Fitting a nanobody to an acidic face of a Microbacterium DUF6630 protein

The surface this nanobody covers is a patchwork of helices, strands and loops on a DUF6630 domain-containing protein from Microbacterium. It is crowded with aspartates and glutamates, with a few leucines and a tyrosine among them. Every structure and outcome here is computed by a structural model, so the effects are plausible but untested by experiment.

The target sequence is: MKADWTRLCQLLDDDQELLEAVELAAGDPDAFLEAHGDVLKELGITTASQIDPWLAMIDALDDAGALAYLERDDAGEELADALAGLPRVVGADVELDEVSDVEDSLVTAVEVADRLLAPHGLRVVYLDEGTEDVPLVVVPLANTDEINRVAARLGRTARVYG

The starting nanobody is: EVQLQASGGGLVQPGGSLRLSCAASGITVRLWVMSWYRQAPGKQREVVATIYRSGRTEYQDSVEGRFTISRDMAKNTVYLQMNSLKPEDTAVYFCNARTSRYPELDYWGQGTQVTVSS

Predicted complex (target, then binder):
Amino acid sequence: MKADWTRLCQLLDDDQELLEAVELAAGDPDAFLEAHGDVLKELGITTASQIDPWLAMIDALDDAGALAYLERDDAGEELADALAGLPRVVGADVELDEVSDVEDSLVTAVEVADRLLAPHGLRVVYLDEGTEDVPLVVVPLANTDEINRVAARLGRTARVYG
Amino acid sequence: EVQLQASGGGLVQPGGSLRLSCAASGITVRLWVMSWYRQAPGKQREVVATIYRSGRTEYQDSVEGRFTISRDMAKNTVYLQMNSLKPEDTAVYFCNARTSRYPELDYWGQGTQVTVSS
Repeated sequence: MKADWTRLCQLLDDDQELLEAVELAAGDPDAFLEAHGDVLKELGITTASQIDPWLAMIDALDDAGALAYLERDDAGEELADALAGLPRVVGADVELDEVSDVEDSLVTAVEVADRLLAPHGLRVVYLDEGTEDVPLVVVPLANTDEINRVAARLGRTARVYG
Repeated sequence: EVQLQASGGGLVQPGGSLRLSCAASGITVRLWVMSWYRQAPGKQREVVATIYRSGRTEYQDSVEGRFTISRDMAKNTVYLQMNSLKPEDTAVYFCNARTSRYPELDYWGQGTQVTVSS
């Protein structure tokens, strides 16, 4: 379990601050509450058993600017805007105009994005948080299968969106 | 704790404009679905405009094209720009913050009165 959280963070972003936040949430949730507590307490999250390392991971990715946070009724314009600022997308210098032209669904927009990202060795991965929100991260294509398997061992879902 | 401070209401003539502000503390407006609601005397509170986390906006049919919801991330503030105001826009306007993670939680600002009359 602890090793799987570490591996998952490395596969997603290989970022020390991400790893530290997730290991704190998973290994010492009382310390996590103290470090992050004001909003959590307002949400009624006041005990260690309520801390969810998966949500902590998604939030840490978002804070680092590595997450495209969409919702089900978004489409290509919203997806293209969210992806354009992600470090891996910026670094690959991918043109996202074709993504922004997709009006019918987010699923279709992600399929287009994946096609444009694949030549750069990149893939969009959906991190399911159990809501109508759609947290998306751009990862090395080579990591996709292991991300799926490690998330599954943790009882979580990380997959292609659709 | 979490506070939403709505301001900017007032008395304006038909065809005039107002900008409402909702300054947030205790939450980050980027991370929440932010809405403006209004309530006219004797009527139910109704949603006027919503801005989603992605920046996508939705409007009530009666205000679309006249009202614009927006965010300033640096000021942690949500705005409602109201143009071409009509007497039927007269209401108390409230800002609201929601998140799908905790649907039982929503936060409301105190209302700001908008009055459109000659």

Residues are numbered sequentially along each chain, without an antibody numbering scheme. The binder meets the target mainly through its three variable loops, CDR1, CDR2 and CDR3. Each mutant is built from the reference, meaning the best design so far, and is compared with it.

How does valine in place of the binder's Tyr102 look for binding?

Result: Promising; predicted binding improves greatly. In CDR3, the tyrosine rests against the target's Leu43 and Ile45, whereas the smaller valine only grazes Leu43. Elsewhere, the binder's Ile27 and Trp32 come to lie against the target's Glu42, and its Arg101 gives up a hydrogen bond to the target's Tyr69. Removing the bulky ring may let CDR1 settle closer. This mutant becomes the reference.

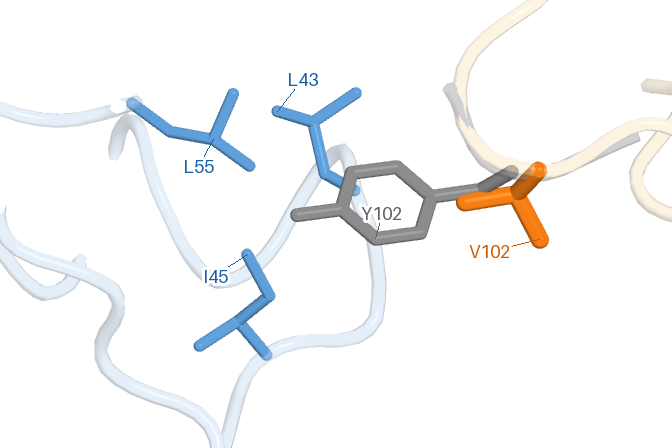
Valine in place of Tyr102, with the old side chain in gray, the new one in orange, and the target's Leu43, Ile45 and Leu55 in blue. Throughout, dashed lines are the polar contacts of just the one model drawn; only those that persist from model to model count as bonds in the text.

Are arginine in place of the binder's Ser54 and tyrosine in place of its Ser100 together favourable or unfavourable for binding?

Result: Strongly unfavourable, in the prediction. In the reference, Ser54 of CDR2 hydrogen-bonds to the target's Asp74 and touches Glu78, while Ser100 of CDR3 hydrogen-bonds to the target's Asp133 and touches Thr131. The model cannot place the mutant reliably on the target. Both replacements are much larger than serine, so crowding is plausible at either site.

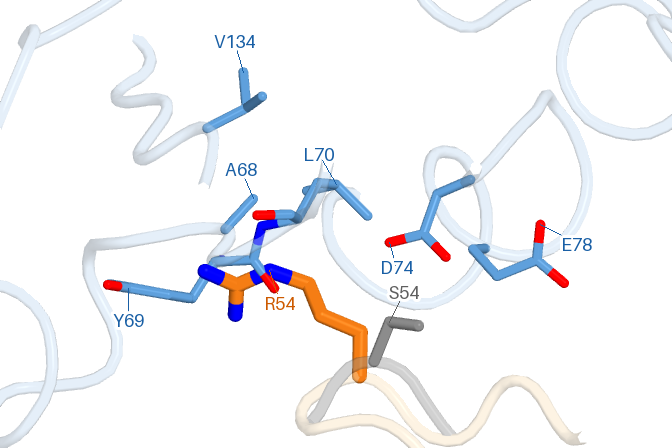
Arginine in place of Ser54, laid onto the reference pose near the target's Leu70, Asp74 and Glu78.

Is the mutant with alanine in place of the binder's Arg30 and arginine in place of its Tyr52 predicted to bind more strongly or more weakly?

Result: It is predicted to bind far more weakly. Arg30 of CDR1 forms a salt bridge, a pairing of opposite charges, with the target's Asp62, and alanine makes no lasting contact. In CDR2, Arg52 keeps the tyrosine's contact with the target's Glu71 and adds a salt bridge to it. However, the binder's Arg56 loses its bridges to Glu71 and Asp74, its Ser54 leaves Glu78, and its Glu58 comes near the like-charged Asp73 of the target. The new arginine may simply displace an existing one, though either mutation could be responsible for the decline.

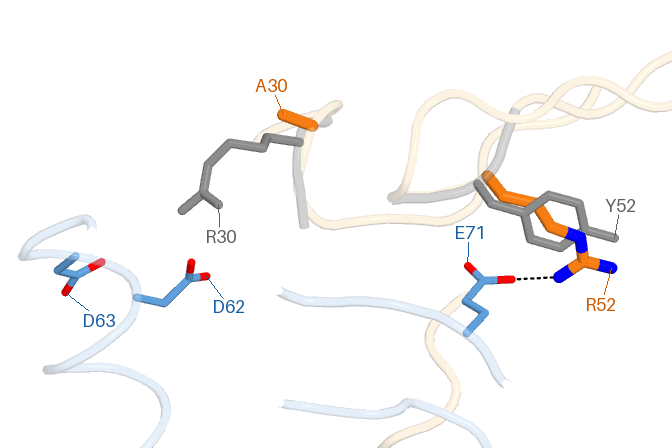
Alanine in place of Arg30 and arginine in place of Tyr52, with the target's Asp62, Asp63 and Glu71.

Should we expect alanine in place of the binder's Leu105 to leave binding intact, or change it?

Result: Expect a large change for the worse. This CDR3 leucine makes a hydrophobic contact with the target's Leu43, which alanine does not maintain. The binder's Val102 moves against Leu43 and its Arg30 gains a salt bridge to the target's Asp63, while its Arg56 slips off Asp73. These adjustments apparently cannot make up for the shortened side chain.

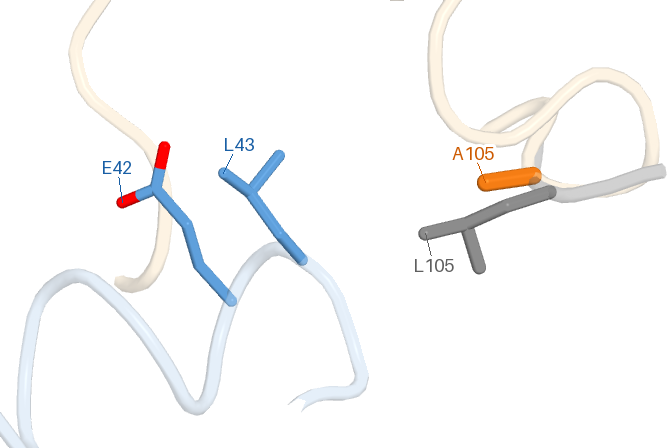
Alanine in place of Leu105, beside the target's Glu42 and Leu43.

True or false: compared with the reference, glycine in place of the binder's Arg53 changes binding very little.

Result: False; modelled binding deteriorates sharply. In the reference, this CDR2 arginine forms a salt bridge with the target's Asp62, and both lies against and hydrogen-bonds to Tyr69. With glycine, no dependable bound arrangement emerges. Glycine has no side chain to make these contacts, and it may also loosen the loop.

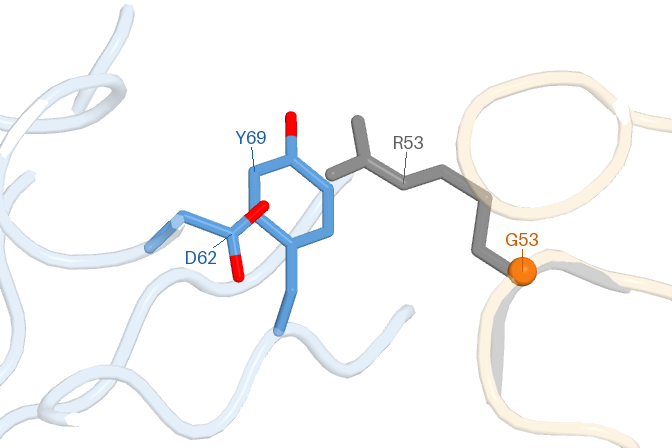
Glycine in place of Arg53, laid onto the reference pose with the target's Asp62 and Tyr69.

Does the binder lose affinity with glutamate in place of Tyr52 and asparagine in place of Arg101?

Result: Yes, a great deal of predicted affinity is lost. Tyr52 normally lies against the target's Glu71, and Arg101 of CDR3 forms salt bridges with the target's Asp59 and Glu129. The mutant's position on the target is uncertain. It adds a negative charge beside an acid and removes a positive charge from between acids, and either could be costly.

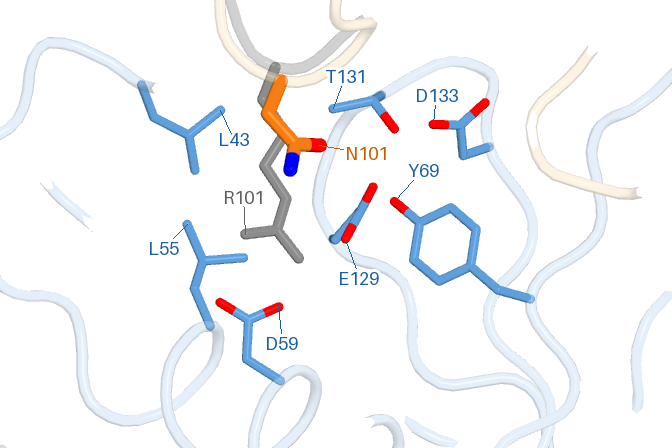
Asparagine in place of Arg101, laid onto the reference pose near the target's Leu55, Asp59 and Glu129.

How does phenylalanine in place of the binder's Leu105 look for binding?

Result: Poor; predicted binding falls steeply. The ring lies against the target's Glu42, giving up the leucine's contact with Leu43 for a less suitable, charged neighbour. Since both a smaller and a larger hydrophobic residue fare badly here, shape seems to matter.

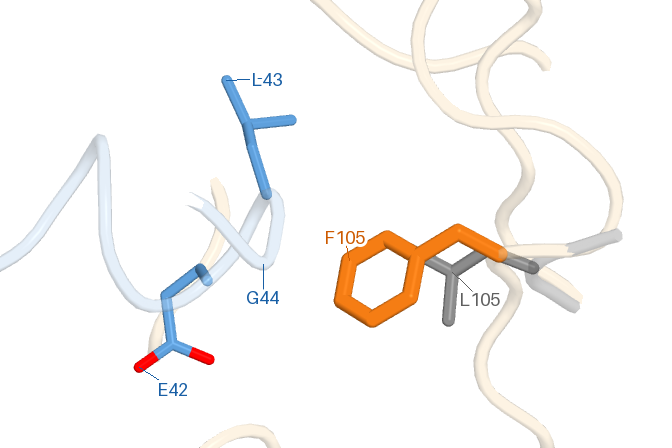
Phenylalanine in place of Leu105, with the target's Glu42, Leu43 and Gly44.

Are alanine in place of the binder's Ser100 and lysine in place of its Arg101 together favourable or unfavourable for binding?

Result: The model finds them very unfavourable. It offers no trustworthy placement for this mutant. Alanine lacks the hydroxyl that serine offers to the target's Asp133, and lysine keeps the charge facing Asp59 and Glu129 but changes its reach and shape. This pair alone cannot tell us which matters more.

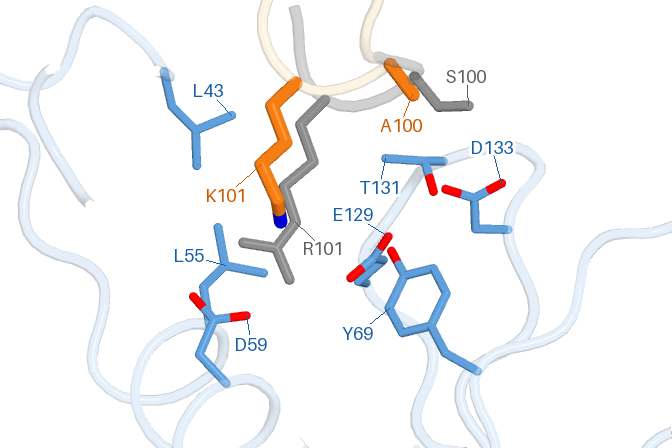
Alanine in place of Ser100 and lysine in place of Arg101, laid onto the reference pose with the target's Asp59, Glu129, Thr131 and Asp133.

Is arginine in place of the binder's Ser54, on its own, predicted to strengthen or weaken binding?

Result: It is predicted to weaken it greatly. Where serine sits against the target's Asp74 and Glu78, arginine leaves the model without a convincing complex. A positive charge would seem to suit those acids, so the likelier problem is lack of room. This mutation could account for the earlier result with Tyr100, leaving that tyrosine's own effect unknown.

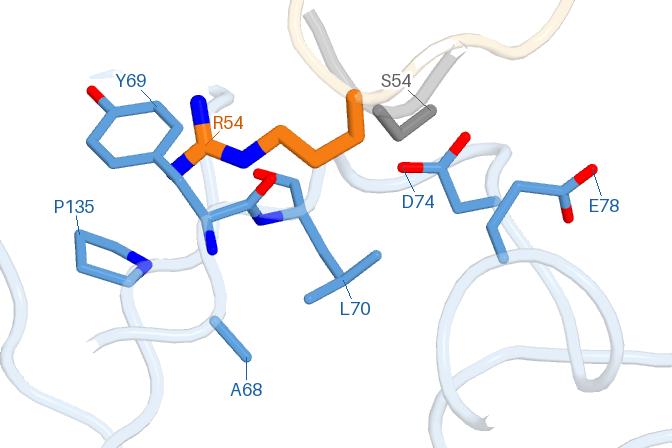
Arginine in place of Ser54, laid onto the reference pose among the target's Tyr69, Leu70, Asp74 and Glu78.

Should we expect histidine in place of the binder's Ser54 and asparagine in place of its Arg101 to leave binding intact, or change it?

Result: Expect it to become much worse. Again the binder finds no reliable seat. Histidine brings a ring to the spot where serine hydrogen-bonds to the target's Asp74, and neutral asparagine cannot form salt bridges with Asp59 and Glu129. Their separate effects are unresolved.

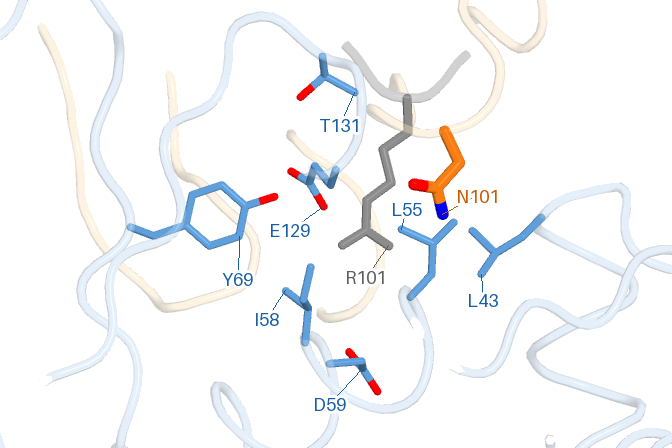
Asparagine in place of Arg101, with the target's Leu55, Asp59, Tyr69 and Glu129.

True or false: compared with the reference, leucine in place of the binder's Tyr52 changes binding very little.

Result: False; predicted binding drops a long way. Leucine still touches the target's Glu71, but the binder's Arg56 loses its salt bridge to that residue. At the target's Glu42, the binder's Ile27 and Trp32 give way to its Glu1 and Val2. The flat ring may help hold both Arg56 and the binder as a whole in position.

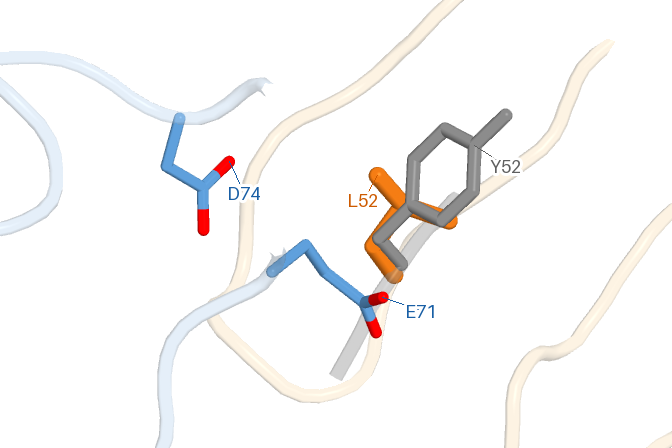
Leucine in place of Tyr52, near the target's Glu71 and Asp74.

Does the binder lose affinity with just lysine in place of Arg101?

Result: Yes, the computed loss is large. Even this conservative mutation leaves the bound arrangement in doubt, so charge alone appears insufficient. Arginine's longer side chain and broad guanidinium tip probably span the target's Asp59 and Glu129 in a way that lysine cannot.

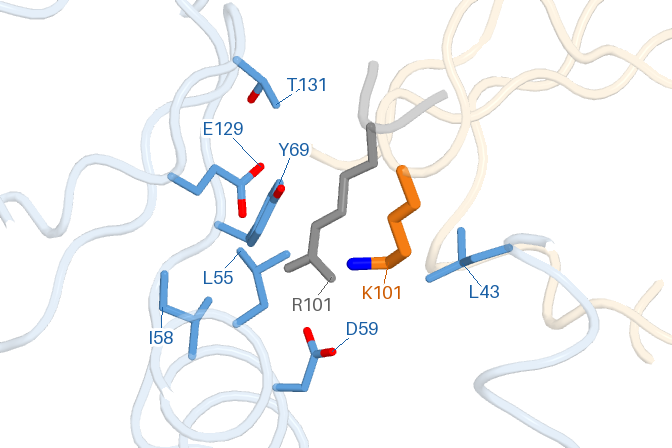
Lysine in place of Arg101, laid onto the reference pose with the target's Leu55, Asp59 and Glu129.

How do lysine in place of the binder's Leu31 and phenylalanine in place of its Tyr52 look for binding?

Result: Promising; predicted binding improves. In CDR1, Leu31 only brushes the target's Asp62, whereas lysine forms a salt bridge with Asp63, which the binder's Arg30 now also reaches. Phe52 keeps a ring against the target's Glu71. The binder's Val102 closes onto the target's Leu43 as Leu105 loses that contact. The new charge pairing is an appealing explanation, but neither mutation is tested alone. Both are carried into the new reference.

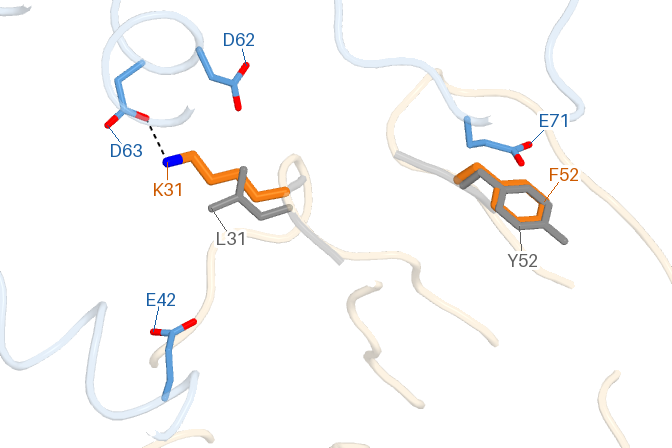
Lysine in place of Leu31 and phenylalanine in place of Tyr52, with the target's Asp62, Asp63 and Glu71.

Is asparagine in place of the binder's Arg56 favourable or unfavourable for binding?

Result: Unfavourable, according to the model. This CDR2 arginine forms salt bridges with the target's Glu71 and Asp74 and lies against Asp73 and Glu78. Asparagine retains only a hydrogen bond to Asp74 and contact with Glu78. The binder's Ser54 shifts from Glu78 to Leu70, its Arg30 loses Asp63, and its Leu105 regains Leu43. A short, neutral side chain seems only a partial substitute in so acidic a cluster.

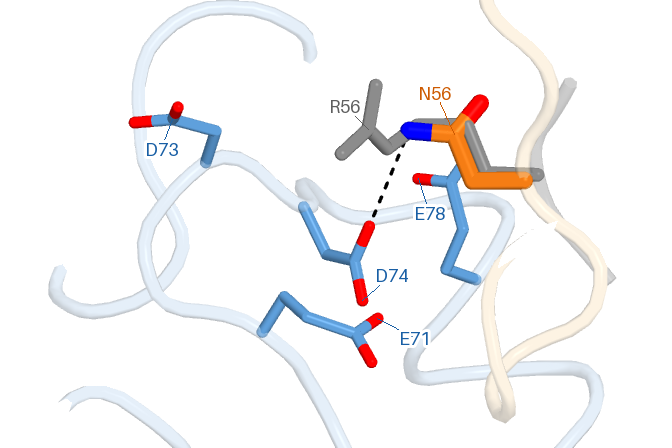
Asparagine in place of Arg56, with the target's Glu71, Asp73, Asp74 and Glu78.

Is the mutant with histidine in place of the binder's Arg30 and asparagine in place of its Arg56 predicted to bind more strongly or more weakly?

Result: Much more weakly, in the prediction. Asn56 and Ser54 behave as in the previous mutant, while His30 holds no stable contact where arginine paired with the target's Asp62 and Asp63. The decline is steeper than with Asn56 alone, suggesting that Arg30 makes its own contribution, which the shorter, mostly uncharged histidine cannot match.

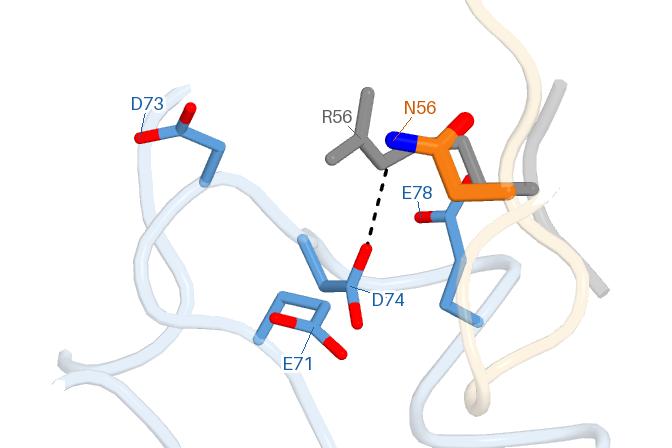
Asparagine in place of Arg56 in the double mutant, beside the target's Glu71, Asp73, Asp74 and Glu78.

Should we expect leucine in place of the binder's Ser54 to leave binding intact, or change it?

Result: Expect a marked change for the worse. Leucine nestles against the target's Leu70, Glu78 and Ala82 but cannot make serine's hydrogen bond to Asp74. Further away, the binder's Arg30 loses the target's Asp63 and its Ser100 leaves Thr131. As with arginine here, extra bulk may push the binder out of position.

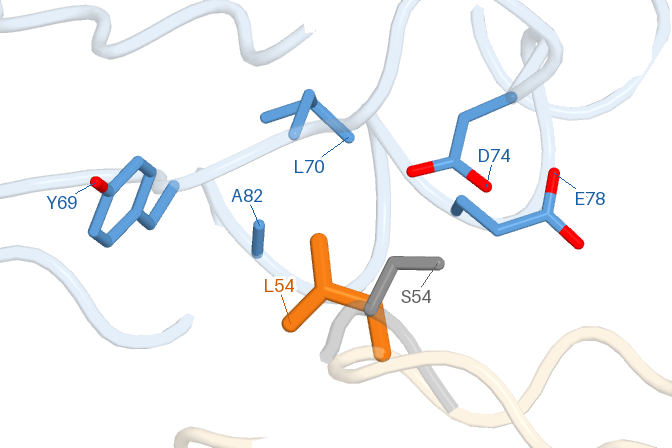
Leucine in place of Ser54, with the target's Leu70, Asp74, Glu78 and Ala82.

The best design overall carries lysine in place of Leu31, phenylalanine in place of Tyr52 and valine in place of Tyr102. It is predicted to bind far better than the starting nanobody, and its interface is modelled with confidence.

Its sequence is: EVQLQASGGGLVQPGGSLRLSCAASGITVRKWVMSWYRQAPGKQREVVATIFRSGRTEYQDSVEGRFTISRDMAKNTVYLQMNSLKPEDTAVYFCNARTSRVPELDYWGQGTQVTVSS

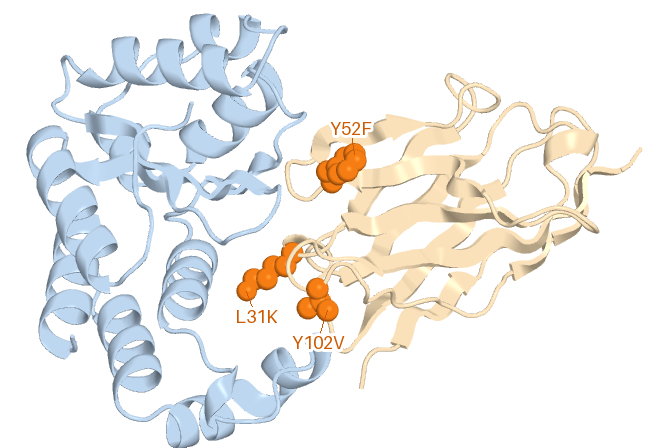
The final complex, with the target in pale blue, the binder in pale orange, and the side chains that differ from the start as orange spheres.

For this target, the predictions favour positive side chains that reach particular acids. The binder's Arg101 pairs with the target's Asp59 and Glu129, Arg53 with Asp62 while lying against Tyr69, and Arg56 with Glu71 and Asp74. In CDR1, Arg30 and Lys31 cover the target's Asp62 and Asp63, although the lysine's individual value is unproven.

Between these charges, the predictions favour a careful fit: an aromatic ring at binder position 52 against the target's Glu71, a small serine at 54 to hydrogen-bond with Asp74, and a compact valine at 102 beside Leu43. Leucine is preferred at 105, even though it no longer touches Leu43 in the final design. Ser100 hydrogen-bonds to the target's Asp133 but is never changed alone. The predictions argue against removing the interface arginines, substituting lysine at 101, enlarging position 54, or adding positive charge merely because an acid is nearby.